# Side-chain choices in a minibinder for the SIDD carrier domain

How can a small protein cover a surface where oily side chains sit beside serines and charged arginines? It must bury the first without leaving the others short of polar partners. This is the problem posed by a largely helical site on the carrier domain of nonribosomal peptide synthetase SIDD from Beauveria bassiana.

All structures and outcomes here are computed predictions, and real binding may differ.

Target: SATSQRQRRLRALWSHVLRTPETEIGLDDSFFLLGGDSISAMKLASEARPEGIRLTVAQMFSHKTLAEMAAVMECTD

Starting binder, 81 residues: SLSRKQIIDIVLKFVVHMKKNGKSKSEVRAQGRDDAENLVDMESPEEDQEKQLELALEILEAALEVVYDGKSVKSLAKYAN

Each variant is compared with the baseline, the best design so far. Substitutions are always in the binder.

## E37->Y

Binder E37, in helix 2, forms salt bridges with target R49 and R54. Is E37->Y likely to strengthen binding?

Prediction: No, it is probably neutral, and the baseline stays. Tyrosine only grazes target T56, so the lost salt bridges seem dispensable here.

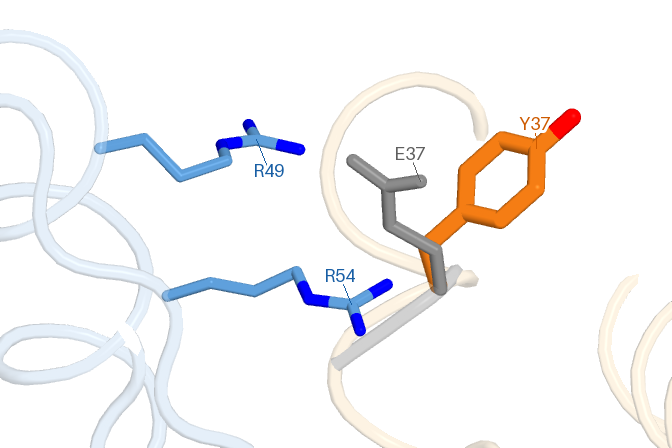
E37->Y near target R49 and R54, with the old side chain gray, the new orange and target residues blue. Here and below, any dashes link polar atoms that lie close in one sampled model; some don't hold up in repeat predictions, and the text doesn't count them.

## M42->P

Binder M42 lies in a loop against target R54 and T56. What does M42->P do to the interaction?

Prediction: It tightens it greatly and becomes the baseline. Proline rests on target T56 and Q59, while binder D41 and E43 gain contacts with target A58 and H63, respectively. Its rigid ring may hold the loop in a suitable shape.

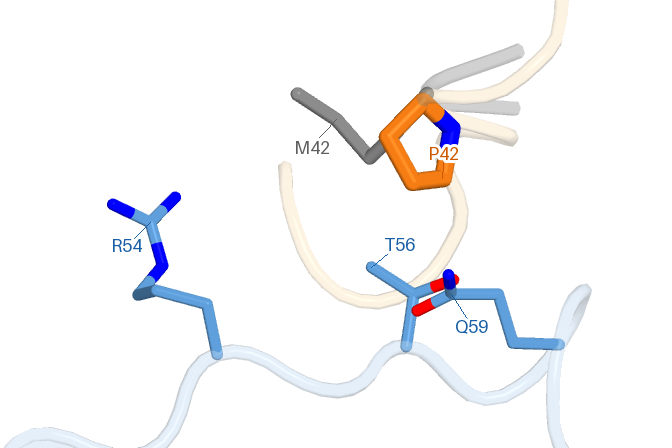
M42->P with target R54, T56 and Q59.

## Q6->N + A30->S + S72->D

Binder Q6, in helix 1, brushes target F61; binder A30 (helix 2) and S72 (loop) make no lasting contact. Is this variant stronger or weaker than the baseline?

Prediction: Much weaker, with no reliable placement on the target. The sparse original contacts do not explain why.

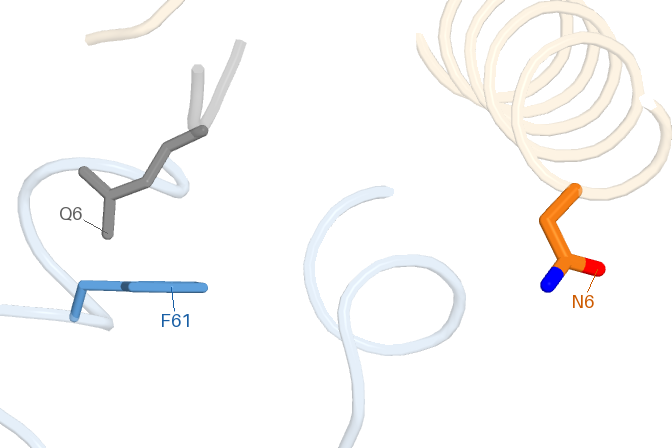
Q6->N, overlaid on the baseline pose, beside target F61.

## F14->W + D35->N

Binder F14, in helix 1, grazes target I39. Binder D35, in helix 2, hydrogen-bonds to target S46 and pairs with target R49. Do these substitutions improve recognition?

Prediction: Yes, recognition improves, and both carry forward. Tryptophan covers target I39 and M42, while asparagine only skims target M42 and S46. Extra nonpolar burial may outweigh the lost polar bonds, though neither substitution is tested alone.

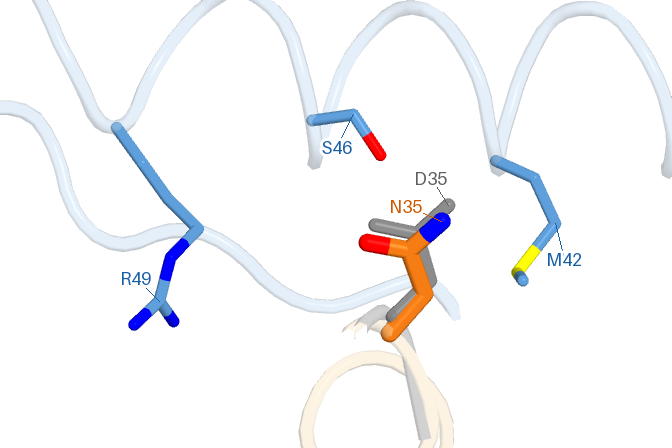
D35->N with target M42, S46 and R49.

## I10->T + W14->L + H17->W

Along binder helix 1, I10 touches target S38, W14 covers target I39 and M42, and H17 meets target I39. Is this variant worse at binding than the baseline?

Prediction: Yes, far worse. Threonine and leucine keep the same partners, but binder W17 has no steady contact. The smaller side chains at 10 and 14 may bury less surface.

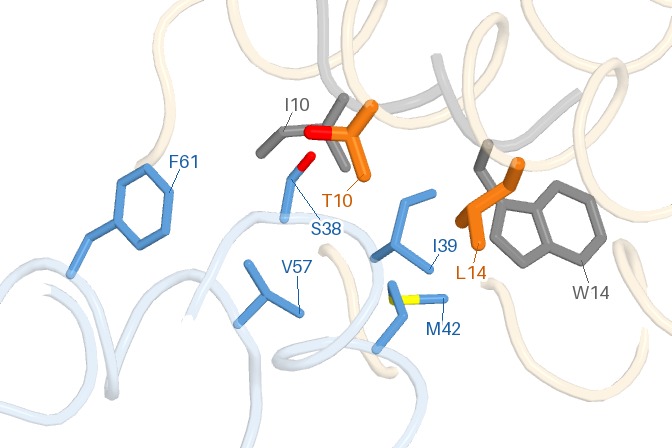
I10->T + W14->L with target S38, I39 and M42.

## L2->I

Binder L2, in the opening loop, nestles against target A58 and F61. Is L2->I likely to strengthen binding?

Prediction: No, it probably weakens it greatly. Isoleucine keeps target A58 but loses F61, and binder W14 and E43 each lose a contact. Branching nearer the backbone seems to spoil the fit despite equal size.

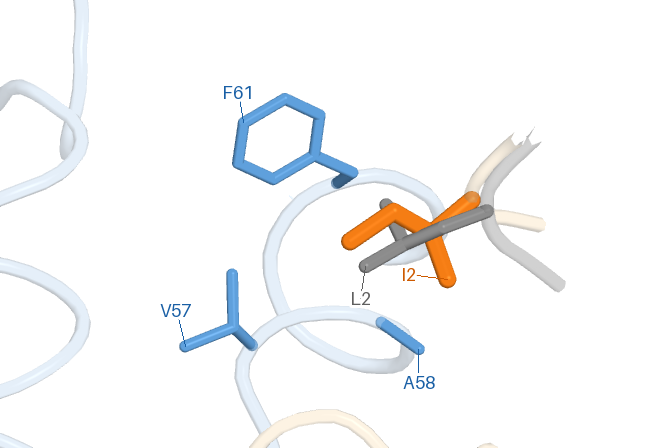
L2->I with target V57, A58 and F61.

## L2->V + V40->S

Binder L2 contacts target A58 and F61, and binder loop residue V40 makes a backbone hydrogen bond to target T56. What does this pair of substitutions do to the interaction?

Prediction: It loosens it severely, leaving no dependable bound arrangement. Valine plausibly shares isoleucine's problem, although serine may contribute.

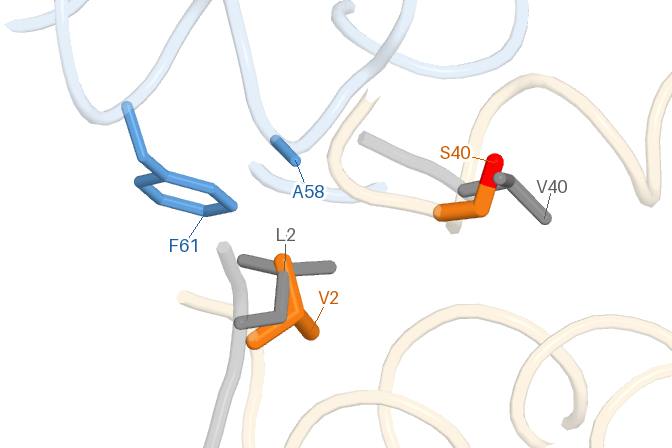
L2->V + V40->S with target A58 and F61.

## H17->W

Binder H17 leans on target I39. Is the H17->W variant stronger or weaker than the baseline?

Prediction: Weaker. Tryptophan keeps target I39 and adds K43, so the contacts alone do not explain the loss.

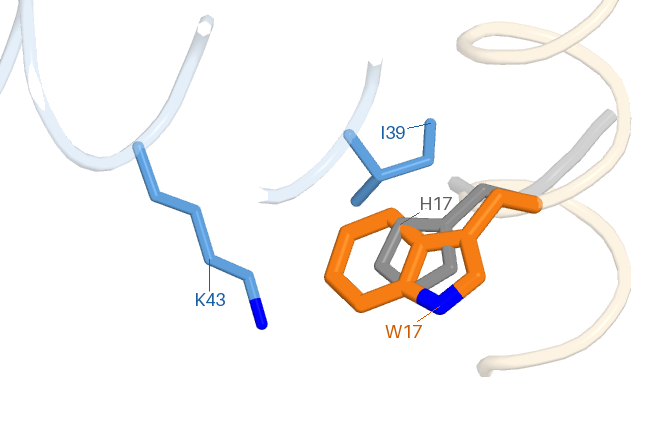
H17->W with target I39 and K43.

## I10->Q + K13->L

In binder helix 1, I10 rests on target S38, and K13 brushes target S38 and I39. Do these substitutions improve recognition?

Prediction: No, recognition worsens sharply, and the binder's placement becomes uncertain. As with threonine, a polar residue may suit position 10 poorly, but neither case isolates it.

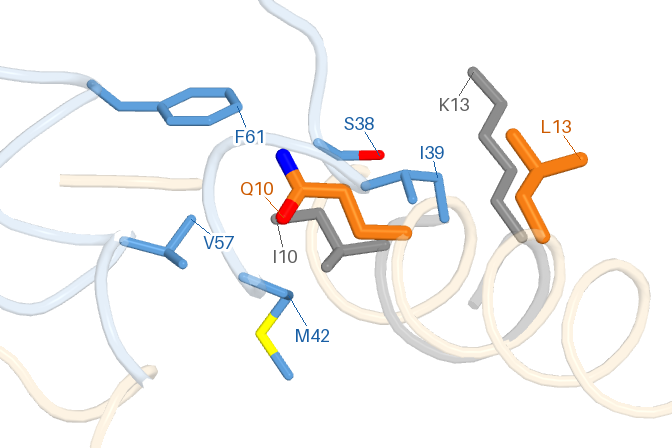
I10->Q + K13->L, overlaid on the baseline pose, near target S38, I39 and F61.

## L2->P

Binder L2 lies against target A58 and F61. Is the L2->P variant worse at binding than the baseline?

Prediction: Yes, much worse, and no convincing complex emerges. Proline folds back onto its backbone and probably cannot match leucine's reach.

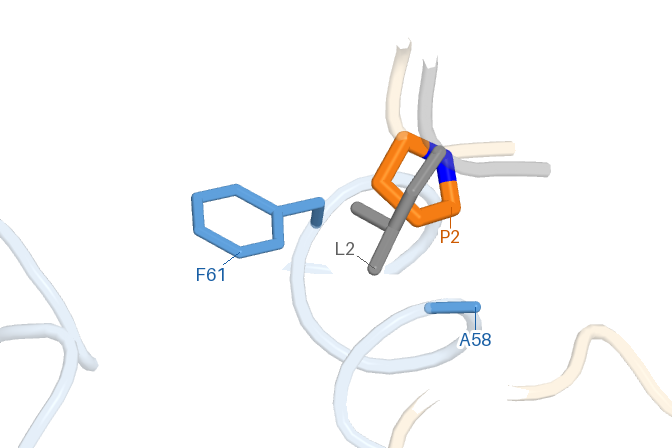
L2->P with target A58 and F61.

## L2->I + E37->R + Y79->L

Binder L2 touches target A58 and F61, binder E37 pairs with target R49, and binder Y79 (helix 4) has no steady target partner. Is this combination likely to strengthen binding?

Prediction: No, it probably weakens it greatly, with no settled binding geometry. L2->I is already costly alone, and the new arginine may also repel target R49.

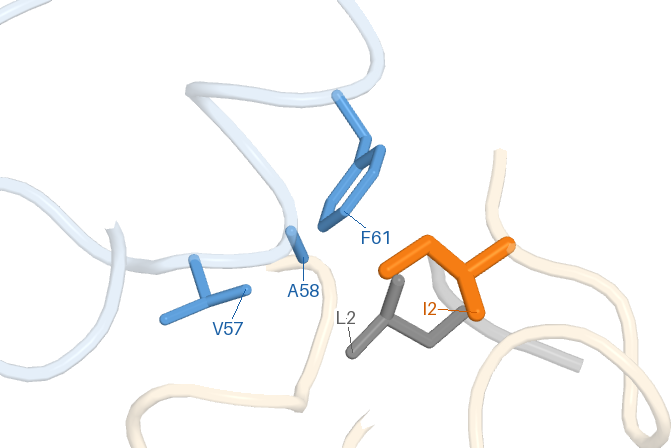
L2->I with target V57, A58 and F61.

## V16->K + N38->F + I59->V

Binder N38, in helix 2, touches target A45, hydrogen-bonds to target S46 and pairs backbones with target V57. Binder V16 (helix 1) and I59 (helix 3) make no lasting contact. What do these substitutions do to the interaction?

Prediction: They tighten it, and all three enter the baseline. Phenylalanine spreads across target M42, A45, S46 and R49, and its backbone bonds to target V57 and A58. This broader packing is a likely cause, though its share is not isolated.

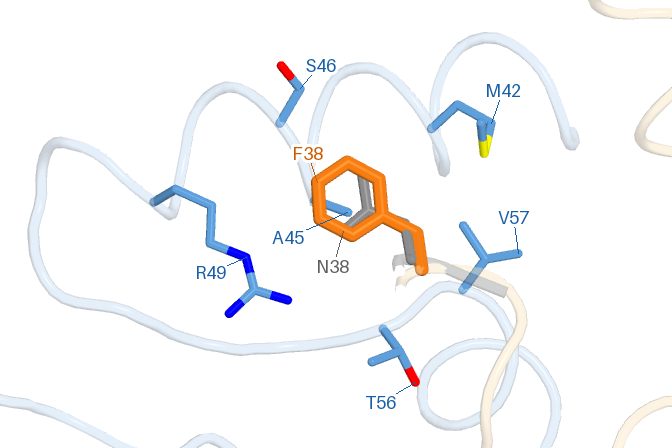
N38->F with target M42, A45, S46 and R49.

## F38->I + E43->D

Binder F38 spans target M42, A45, S46 and R49, while binder loop residue E43 hydrogen-bonds to target Q59 and H63. Is this variant stronger or weaker than the baseline?

Prediction: Much weaker. Isoleucine loses target S46, R49 and the backbone bond to A58, and aspartate only skims target Q59. Both replacements may be too short.

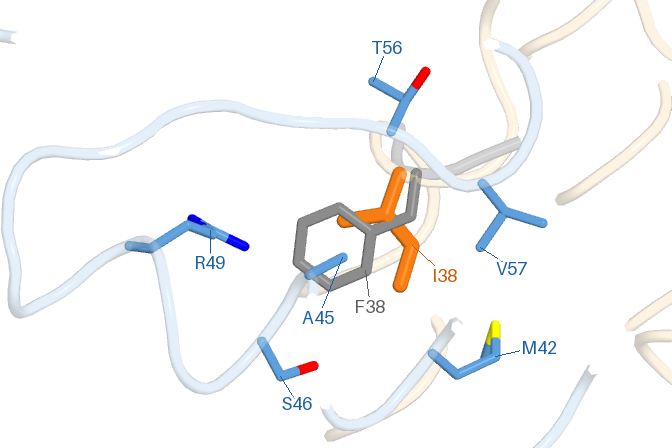
F38->I with target M42, A45, S46 and R49.

## F38->Q + L39->F

Binder F38 covers that same patch, and its helix neighbor L39 lightly touches target M42, V57 and A58. Do these substitutions improve recognition?

Prediction: No, recognition worsens. Glutamine keeps the backbone bonds but lies only against target A45 and V57. Binder F39 reaches target M42, apparently without making up for the ring lost at 38.

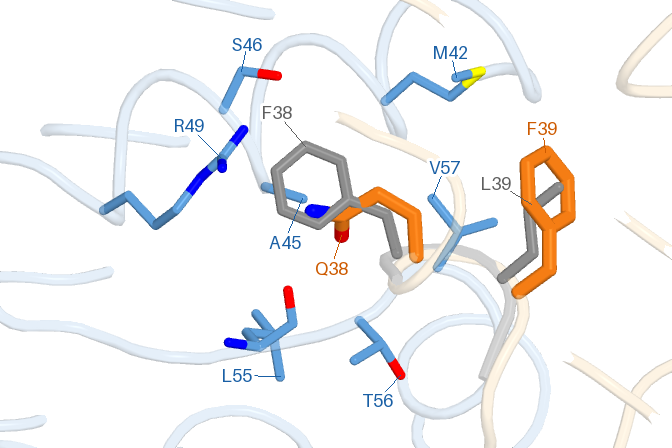
F38->Q + L39->F with target M42, A45 and V57.

## L2->A + E37->D + L39->K

Binder L2 contacts target A58 and F61, binder E37 bridges to target R49 and R54, and binder L39 brushes target M42, V57 and A58. Is this variant worse at binding than the baseline?

Prediction: Yes, far worse, with no trustworthy placement. Alanine probably falls short of target F61, and lysine may bring charge into oily surroundings.

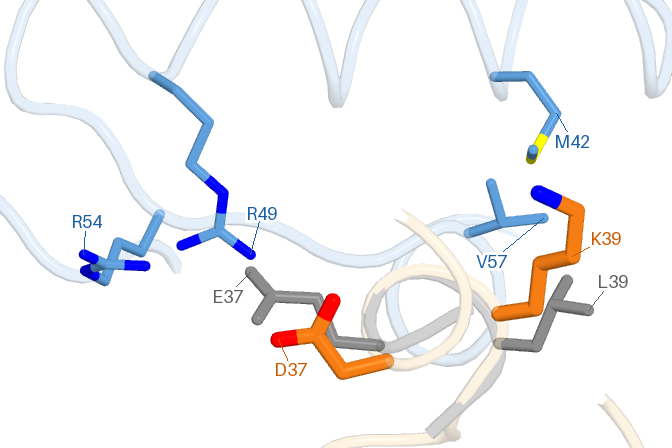
E37->D + L39->K, overlaid on the baseline pose, near target M42, R49, R54 and V57.

## F38->H + D41->Y

Binder F38 sits on target M42, A45, S46 and R49, while binder loop residue D41 grazes target T56, A58 and Q59. Are these substitutions likely to strengthen binding?

Prediction: No, they are probably neutral, and the baseline stays. Histidine keeps target M42 and A45 and hydrogen-bonds to S46. Tyrosine lies along target A58, Q59 and S62 and hydrogen-bonds to H63. Histidine may be an adequate ring, or tyrosine may offset a loss.

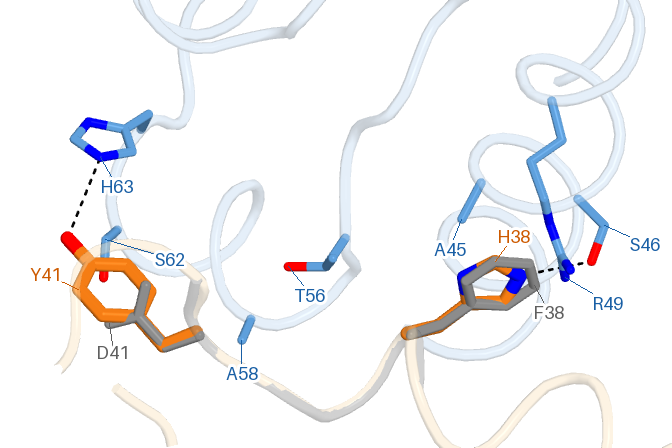
F38->H + D41->Y with target A45, S46, A58, S62 and H63.

## What this target wants from a binder

The best design carries F14->W + V16->K + D35->N + N38->F + M42->P + I59->V. It is predicted to bind far better than the start, with a confidently modelled interface.

Final binder: SLSRKQIIDIVLKWVKHMKKNGKSKSEVRAQGRDNAEFLVDPESPEEDQEKQLELALEVLEAALEVVYDGKSVKSLAKYAN

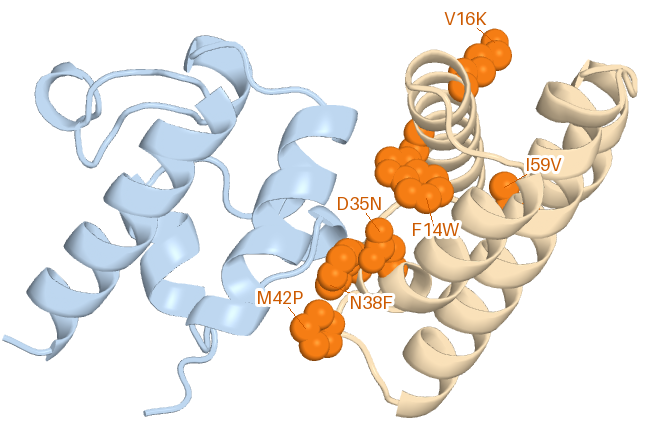
The final complex, with the target pale blue, the binder pale orange and side chains that differ from the start as orange spheres.

The predictions favor leucine at binder position 2 against target A58 and F61, isoleucine at 10 against target S38 and F61, and tryptophan at 14 over target I39 and M42, with histidine at 17 alongside. At 38 they favor a flat ring, with the backbone bonded to target V57 and A58. In the following loop they favor proline at 42 and glutamate at 43, which reaches target Q59 and H63. The preferences at 2, 17 and 42 rest on single substitutions; the others are inferred from combinations.

The predictions argue against shortening position 2 or branching it near the backbone, and against tryptophan at 17. More tentatively, they disfavor polar residues at 10, losing the ring at 38 and shortening 43. Overall, they appear to reward side-chain shape more than salt bridges to the target's arginines.